# Shaping a minibinder against a thioesterase family protein

The surface this binder covers on its target, a thioesterase family protein, is a hydrophobic patch of strands and loops with a rim rich in arginine. The binder is an 87-residue minibinder with three helices.

Target sequence: MAFYSQVADDRFESTENTRGPWDAGSQHAGPPAALLGRAVEHLAEKLGRGDMRIARLTFDIARPVPIAPLTVTSAVRREGRSVVVIEAAIEPHMRCSALLIRTLDDAAPAIAEPPPSFEEAVAKPFFAIRDSVGYHTSMEVRFLHGGFTERGPATCWMRPRIPLVEGEQFSPLGRVLVAADSGNGVSNVLDIREHVFVNPDLTVHLFRYPIGDWVCLQANTSIASDGIGLADTALYDGRGRIGRGVQSLFVNPRQPQ

Starting binder: MNEEEVRKELRKLSNKYLKEFIKEGEADDLGQLMFPQLMFPANEEVYEAVEENGGKLPKKELEKIVKKHYKLALKEYLAYKERVKKR

The two are predicted to dock like this:
């Protein structure tokens, strides 16, 4: 069982495990973000640049990704000794631009915040999702603060229960990307019956890859009265801070009925 | 409710929500991204009505009906979007 099955170099079958919370035919953005990250990692390896780490991925989320066969493309946009920029896409739904940075052994001392508690985090009920299989059944989530049915800031630990691609282990980067889009979802402040709130982007910055299975999201959502929001998520592993995720929100009231 | 009654209620509710979206969002360039959330309350109202009326359909069967209906509603929205591009 996996989020995807690979059927060609650039072709994937999507499974019901990718299903998002809002409709039966669309993916949560987490699995396709991880799939695009995988494409970036693979292209970097083909270029002989295994010496680099992905430090930033910026996703443009134009349309929901369907639960359907996907074609994933990638291309080098800038290539240098110290940085490389790779773009990847599931057209016309989702695109990313990734910044890769060359690493150096023992370049500087490690400086990072300690992680939130894992031992005190507990599983909590998901909000009512009627689909028997989806992203919500494929991710393990434990909350230190907040919850799916609680509005406001949240701190939770997440890990995938299944591989990204059948027959593969999740890469460390993939474990971050499959989770990072959940920042607004876990820290939501709005009622779906009163507002539409979508994130047309996601940007993930990492200064190191996670060690272990779990990634912590410490998330907060802010909304301005003119309908622009920001979900701001600190990312941790079990050893401390690893980066951040941010999402712009487009917020519209719906007509009451 | 039986299957035909569920399908009829879904069409009624989805048409209501689609008309509201057209009034609010027009053929917005983010419309496709918003569409899943737009239809979510309509789907939930149908599930609630089935449960209140004794829940005669298994949940997996109801899930399949809602999936099929969602695809038809999206097709109607996309057709509307094409017409508005002529504005």
């Amino acid at each position: 069982m996996a989020f995807y099955s690979q059927v060609a170099d650039d072709r994937f079958e999507s499974t019901e495990n990718t299903r998002g919370p809002w409709d039966a035919g669309s993916q949560h953005a987490g699995p396709p973000a991880a799939l695009l990250g995988r494409a970036v990692e693979h292209l970097a390896e083909k270029l002989g640049r295994g010496d680099m780490r992905i430090a930033r991925l910026t996703f443009d989320i134009a349309r929901p990704v369907p639960i359907a066969p996907l074609t994933v493309t990638s291309a080098v946009r800038r290539e240098g000794r110290s940085v490389v920029v790779i773009e990847a896409a599931i057209e016309p739904h989702m695109r990313c631009s990734a910044l890769l940075i060359r690493t150096l052994d023992d370049a500087a001392p490690a400086i990072a915040e300690p992680p939130p508690s894992f031992e005190e985090a507990v599983a909590k009920p998901f909000f009512a999702i009627r689909d028997s299989v989806g992203y919500h059944t494929s991710m393990e989530v434990r909350f230190l603060h907040g919850g799916f049915t609680e509005r406001g800031p949240a701190t939770c630990w997440m890990r995938p229960r299944i591989p990204l691609v059948e027959g593969e282990q999740f890469s460390p980067l993939g474990r971050v990307l499959v989770a990072a889009d959940s920042g607004n979802g876990v820290s939501n402040v709005l009622d779906i019956r009163e507002h539409v709130f979508v994130n047309p982007d996601l940007t993930v910055h990492l200064f190191r890859y996670p060690i272990g299975d779990w990634v912590c999201l410490q998330a907060n959502t802010s909304i301005a009265s003119d309908g622009i929001g920001l979900a701001d998520t600190a990312l941790y592993d079990g050893r401390g801070r690893i980066g951040r995720g941010v999402q712009s929100l487009f917020v519209n009231p719906r007509q009451p009925q | 409710m039986n299957e035909e009654e569920v399908r009829k209620e879904l069409r009624k509710l989805s048409n209501k929500y689609l008309k509201e979206f057209i009034k609010e969002g027009e053929a917005d360039d983010l419309g496709q991204l918003m569409f899943p959330q737009l239809m979510f309350p309509a789907n939930e109202e149908v599930y609630e009505a089935v449960e209140e009326n004794g829940g005669k359909l298994p949940k997996k069967e109801l899930e399949k009906i809602v999936k099929k209906h969602y695809k038809l509603a999206l097709k109607e929205y996309l057709a509307y979007k094409e017409r508005v591009k002529k504005r």

Every structure and binding outcome here is a computed prediction, with no measurement behind it.

Initially, the binder's second helix lays Leu30, Leu33 and Met34 across the patch around target Val198 and Phe250, while binder Gln37 and Phe40 meet target Trp22 and Ile192. Each step edits the template, meaning the best binder so far.

## Step 1: Leu10→Phe, Glu20→Lys, Val84→Ala

In the first helix, Glu20 rests against target Gln255. Leu10, in the same helix, and Val84, in the third, have no lasting target contact. With these edits, the binder is expected to bind more tightly.

Lys20 keeps the old contact and adds hydrogen bonds to target Asn252 and the backbone of Pro253, while Phe10 and Ala84 stay off the target. Lysine's long, hydrogen-donating side chain is a plausible cause, although no edit is tried alone. All three enter the template.

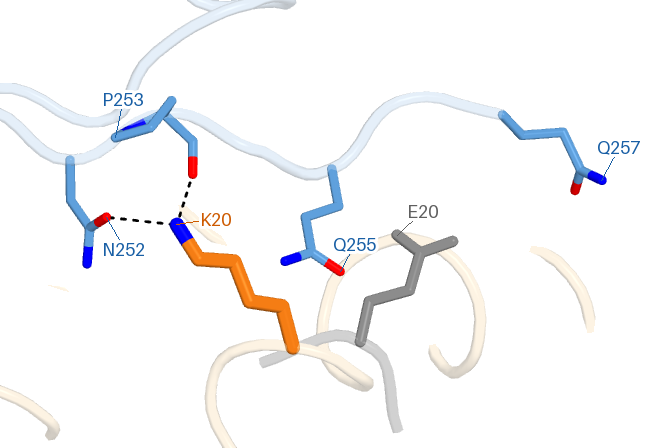
Glu20→Lys beside target Asn252, Pro253 and Gln255, with the old side chain gray, the new one orange and target residues blue. These views use one predicted model apiece and draw its polar contacts as dashes; some don't hold up in repeat predictions, and the text doesn't count them.

## Step 2: Leu33→Phe, Phe40→Arg, Lys67→Arg

Leu33 nestles among target Ile61, Arg63, Val198 and Pro200, and Phe40 covers target Trp22 and Ile192. Lys67, in the third helix, touches target Ala24 near Arg19. The predicted effect on binding: a severe impairment.

The binder can no longer be placed reliably, so there are no new contacts to read. A ring may crowd position 33, and arginine may suit the hydrophobic partners of position 40 poorly. The template stands.

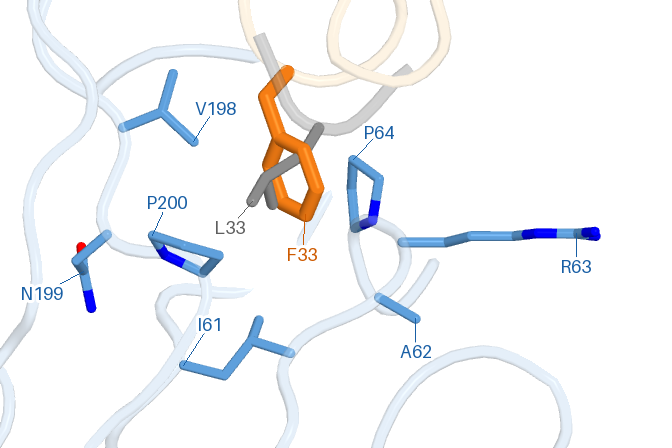
Leu33→Phe among target Ile61, Arg63, Val198 and Pro200.

## Step 3: Phe40→Thr, Glu45→Asp, Lys67→Met

Phe40 lies on target Trp22 and Ile192, Glu45 in the same helix forms a salt bridge with target Arg193, and Lys67 meets target Ala24. If tested, this variant is predicted to come out far behind the template.

No dependable bound arrangement emerges, and the edits are dropped. Threonine offers much less hydrophobic surface and aspartate has a shorter reach, but the blame cannot be divided.

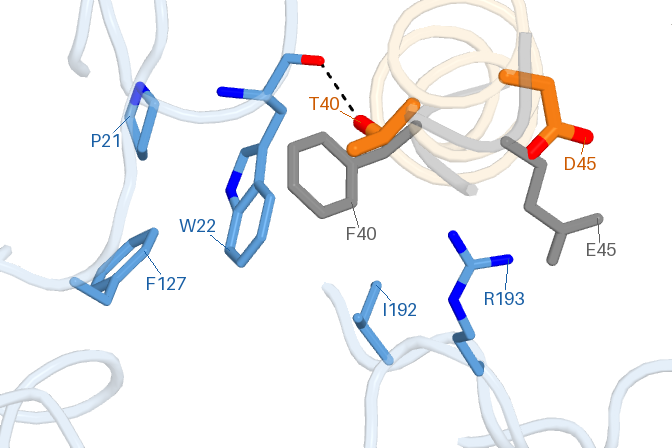
Phe40→Thr and Glu45→Asp near target Trp22, Ile192 and Arg193.

## Step 4: Pro58→Asp

Pro58 sits in a binder loop with no regular target partner. The computed verdict on this edit is a regression from the template.

Aspartate finds no partner either, so contacts do not explain the result. Proline, which stays, may help by stiffening the loop.

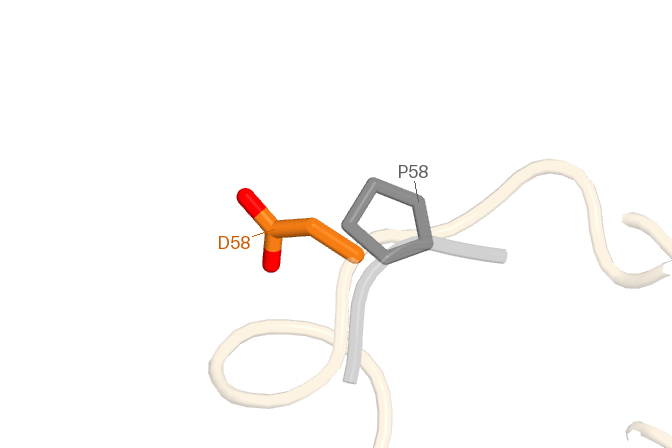
Pro58→Asp, with no target residue close enough to draw.

## Step 5: Gln32→Glu

Gln32, in the second helix, leans on target Arg63. It becomes glutamate, and the predicted outcome for binding is a decline.

Glu32 gains a salt bridge to that arginine, but binder Lys20 loses its hydrogen bonds and binder Tyr17 leaves target Arg254. An attractive local pairing apparently costs more elsewhere, and glutamine is kept.

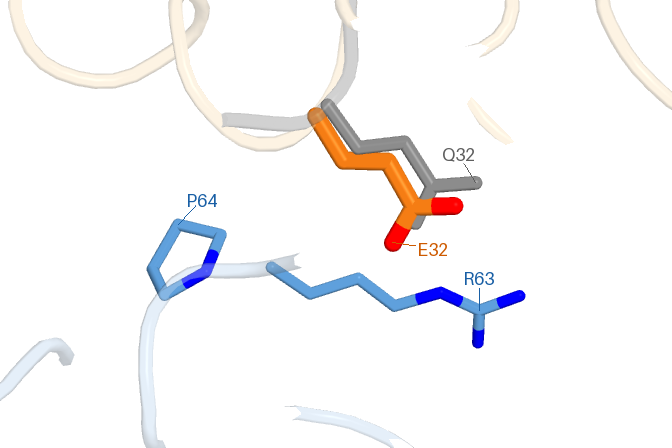
Gln32→Glu beside target Arg63 and Pro64.

## Step 6: Leu30→Pro

Leu30, early in the second helix, presses against target Phe250. With proline there, the binder is expected to bind far less tightly.

The modelled complex becomes unreliable. Proline lacks both leucine's reach and a backbone amide hydrogen, so it may remove a hydrophobic contact and disturb the helix. Leucine remains.

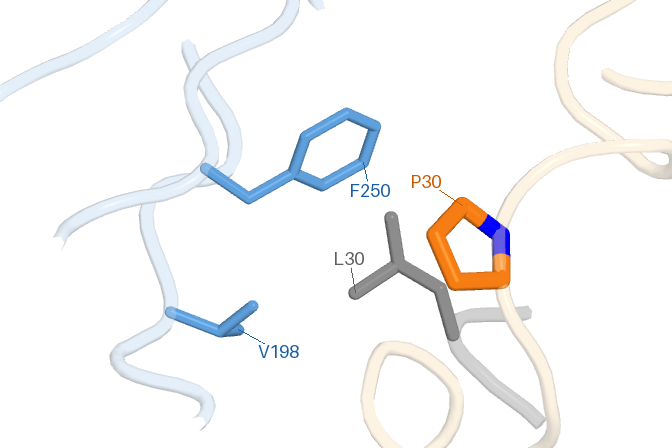
Leu30→Pro near target Val198 and Phe250.

## Step 7: Leu33→Phe, Met34→Tyr, Tyr70→Glu

Leu33 and Met34 share target Val198, with Met34 also reaching target Val196 and Phe250. Tyr70, in the third helix, hydrogen-bonds to target Asp23. The forecast for this trio: probable impairment, and a large one.

No trustworthy placement results, and the edits are discarded. Both variants carrying Phe33 fare badly, which suggests crowding on the patch, though neither isolates that edit.

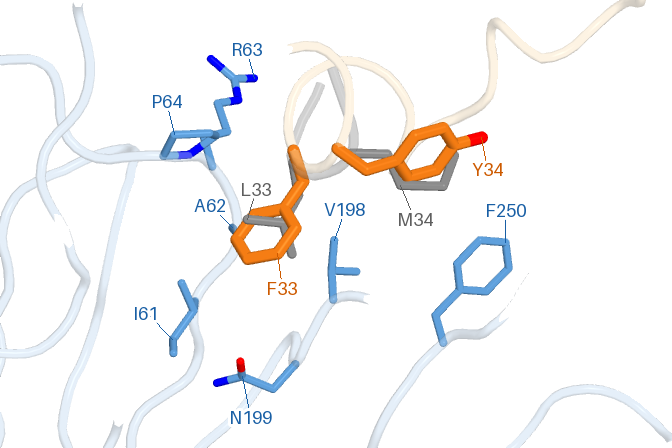
Leu33→Phe and Met34→Tyr near target Ile61, Arg63, Val198 and Phe250.

## Step 8: Phe21→Ile

Phe21, in the first helix, contacts target Asn252. If isoleucine is tested here, the prediction is that it should come out far ahead of the template.

Ile21 itself has no persistent target contact, but the binder shifts. Its Arg7 now forms a salt bridge with target Glu16, hydrogen-bonds to target Ser132 and touches target Val133. Binder Lys20 gives up its hydrogen bonds, and binder Tyr17 leaves target Arg254. The benefit seems indirect: removing the ring may let the helices settle more favorably. This design becomes the template.

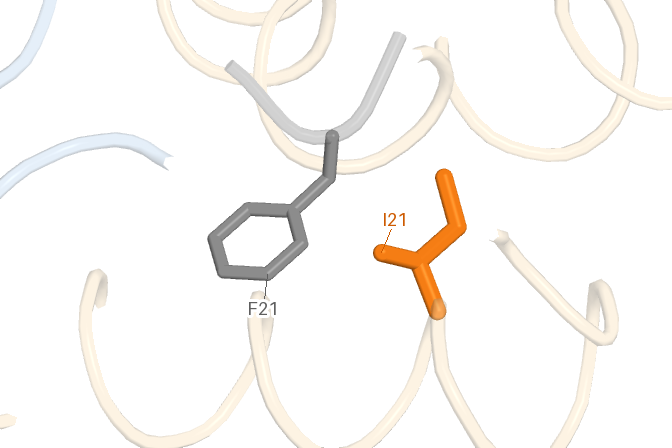
Phe21→Ile with the old binder laid onto the new pose and no target residue close enough to draw.

## Step 9: Glu44→His

In the shifted template, Glu44 of the second helix pairs with target Arg193. The computed verdict on histidine is essentially no change.

His44 loses the salt bridge without finding another partner, suggesting that this rim pairing contributes little, as is common where water competes. The edit is not kept.

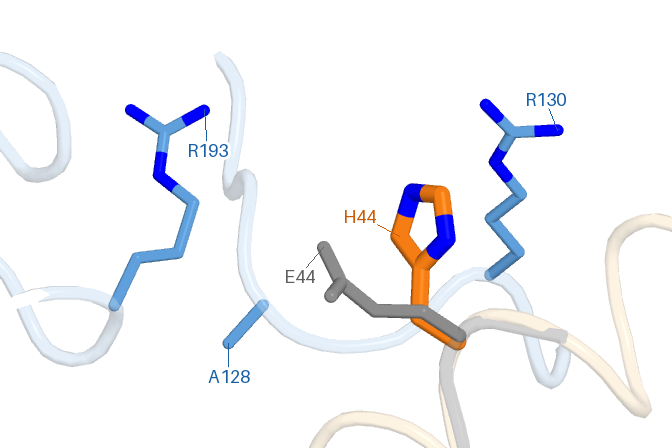
Glu44→His near target Ala128, Arg130 and Arg193.

## Step 10: Phe10→Leu, Gln32→Glu, Tyr47→Phe

Phe10 now touches target Ala24, Gln32 grazes target Arg63 and Pro64, and Tyr47, in the second helix, lies against target Arg130 and Asp131. With all three edited, the predicted outcome is a steep decline.

Leu10 and Phe47 keep those partners, and Glu32 bridges to target Arg63. Binder Asp29 loses target Ala62, and binder Asn43 loses its hydrogen bond to target Arg19. Glu32 is suspect given step 5, but the contacts hardly explain so large a drop. The template holds.

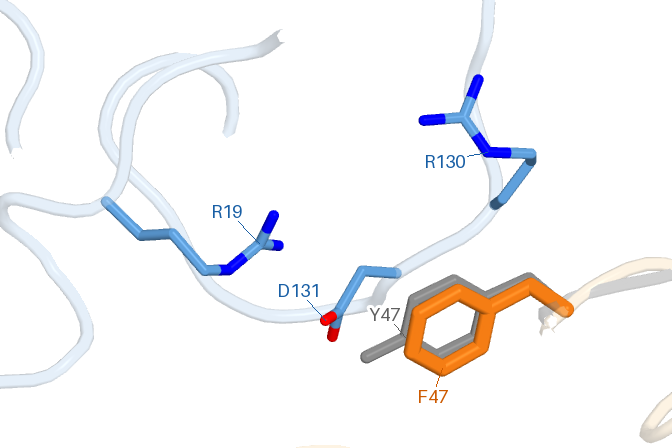
Tyr47→Phe near target Arg19, Arg130 and Asp131.

## Step 11: Tyr47→Ala

This edit removes the ring lying against target Arg130 and Asp131. With alanine, the binder is expected to bind about as tightly.

Ala47 still touches target Arg130, so the ring appears dispensable. With nothing gained, the template keeps tyrosine.

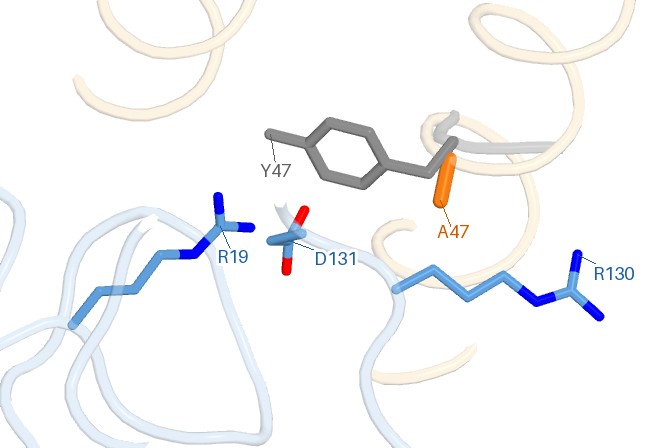
Tyr47→Ala near target Arg19, Arg130 and Asp131.

## Step 12: Leu18→Lys, Asn43→Thr, Glu61→Lys

These edits fall one in each helix. Leu18 brushes target Pro64, Asn43 hydrogen-bonds to target Arg19, and Glu61 has no stable target partner. The modelled result: a probable wash.

Lys18 hydrogen-bonds to target Ser26 and the Gly25 backbone, Thr43 bonds to the backbone of target Trp22, and Lys61 stays unengaged. Binder Arg7 trades target Glu16 and Ser132 for Asp131. Gains and losses may cancel, and no edit is retained.

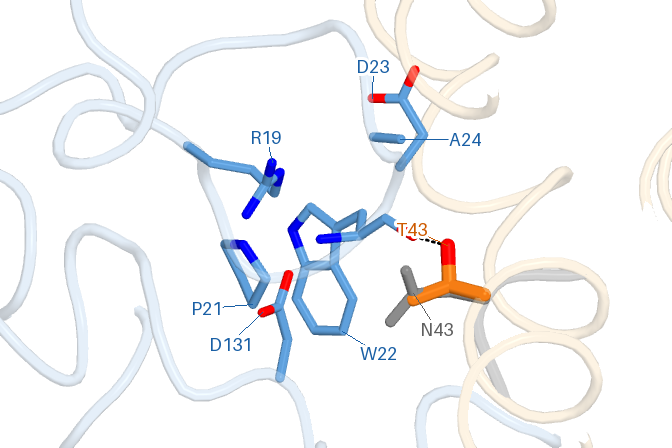
Asn43→Thr near target Arg19, Trp22 and Asp23.

## Step 13: Leu18→Gly

Leu18 makes only glancing contact with target Pro64. If glycine is tested, it is expected to come out level with the template.

Gly18 loses even that contact, which implies that leucine adds little to the interface. The template is unchanged.

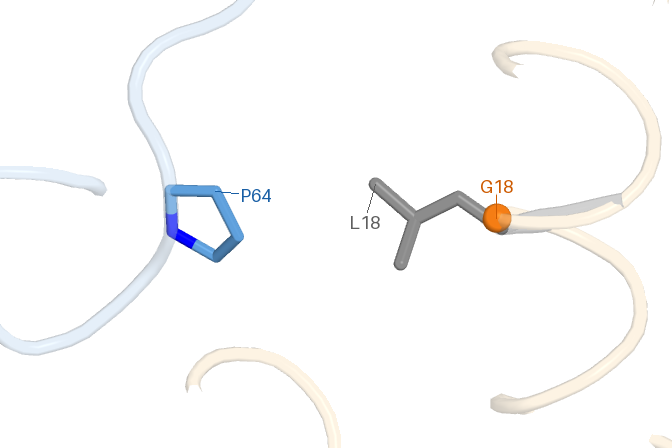
Leu18→Gly near target Pro64.

## Step 14: Glu3→Lys, Leu18→Arg, Arg83→Lys

Near the binder's ends, Glu3 skims target Arg130 and Ser132, and Arg83 skims target Asn252 and Pro253. Leu18 brushes target Pro64. The computed verdict is no real change from the template.

Lys3 hydrogen-bonds to the backbone of target Arg130, while Arg18 and Lys83 make only faint contacts. These positions are probably too peripheral to matter much, and the edits are left behind.

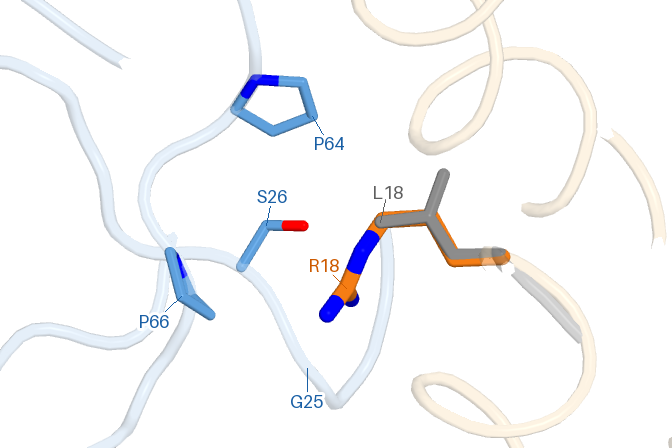
Leu18→Arg near target Gly25, Ser26, Pro64 and Pro66.

## Step 15: Arg11→Tyr, Gln32→Val, Leu33→Ile

Arg11, in the first helix, rests on target Ala24 and Ile67. Gln32 grazes target Arg63 and Pro64, while Leu33 sits against both, plus target Val198 and Pro200. Once the edits are made, the predicted outcome is a decline.

Tyr11 touches target Glu16 and Ile67, and Val32 remains marginal. Ile33 exchanges target Arg63 and Pro64 for Ala62, and binder Asp29 loses its salt bridge to target Arg63. Side chains that branch beside the backbone may fit this helix poorly, though no edit is isolated. None is adopted.

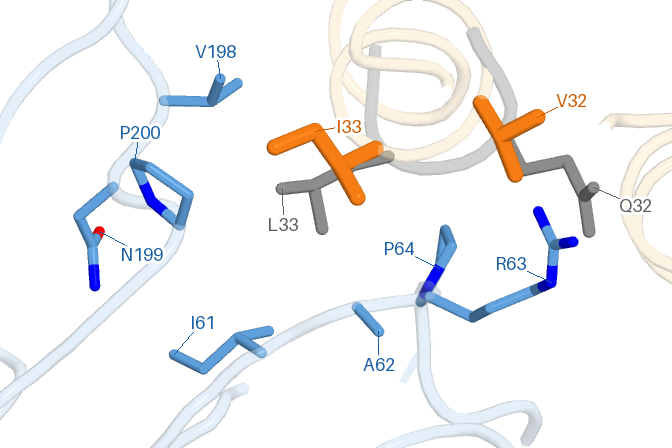
Leu33→Ile and Gln32→Val near target Ala62, Arg63, Pro64 and Val198.

## Step 16: Gln32→Glu

This edit returns alone in the shifted template, where Gln32 only just reaches target Arg63 and Pro64. With glutamate, the binder is expected to bind less tightly.

Glu32 forms a salt bridge with target Arg63, while binder Asp29 loses its own bridge to that residue and its contact with target Ala62. The two acids seem to compete for one arginine. Glutamine stays.

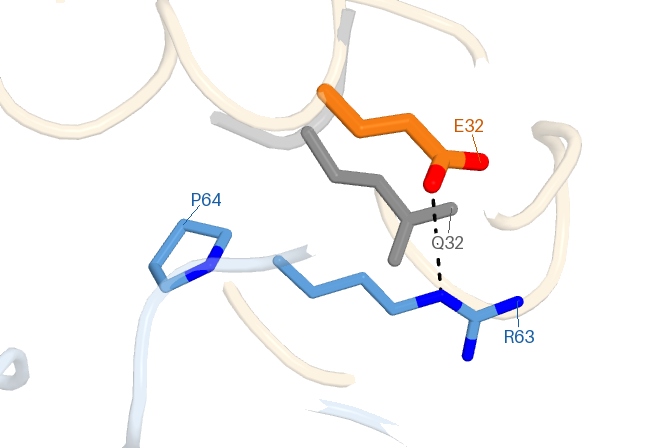
Gln32→Glu beside target Arg63 and Pro64.

## The final design and what this target wants

The best design comes from step 8. It carries Leu10→Phe, Glu20→Lys, Phe21→Ile and Val84→Ala, and is predicted to bind far better than the start.

Final binder: MNEEEVRKEFRKLSNKYLKKIIKEGEADDLGQLMFPQLMFPANEEVYEAVEENGGKLPKKELEKIVKKHYKLALKEYLAYKERAKKR

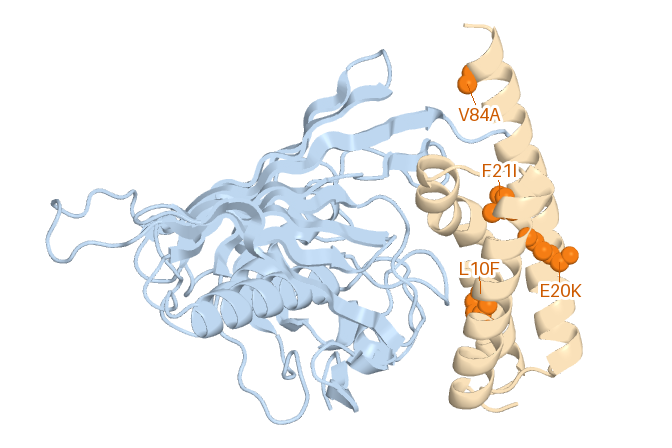
The whole final complex, with the target pale blue, the binder pale orange and side chains that differ from the start as orange spheres.

The predictions favor keeping the hydrophobic face of the binder's second helix: Leu30 and Met34 on target Phe250, Leu33 against target Val198 and Pro200, and aromatic Phe40 on target Trp22 and Ile192. Of these, only Leu30 is edited alone. Binder Gln37, never varied, adds a hydrogen bond to the backbone of target Phe197.

They also favor isoleucine over phenylalanine at binder position 21, with a placement that brings binder Arg7 to target Glu16, Ser132 and Val133. Neutral glutamine is preferred at binder position 32 and proline at 58, whereas positions 18, 44 and 47 tolerate quite different side chains.

The predictions argue against proline at binder position 30, glutamate at 32 and, less certainly, rings at 33 and 34 or polar residues at 40. On this surface, a new salt bridge or hydrogen bond at the rim has to be weighed against the contacts it displaces.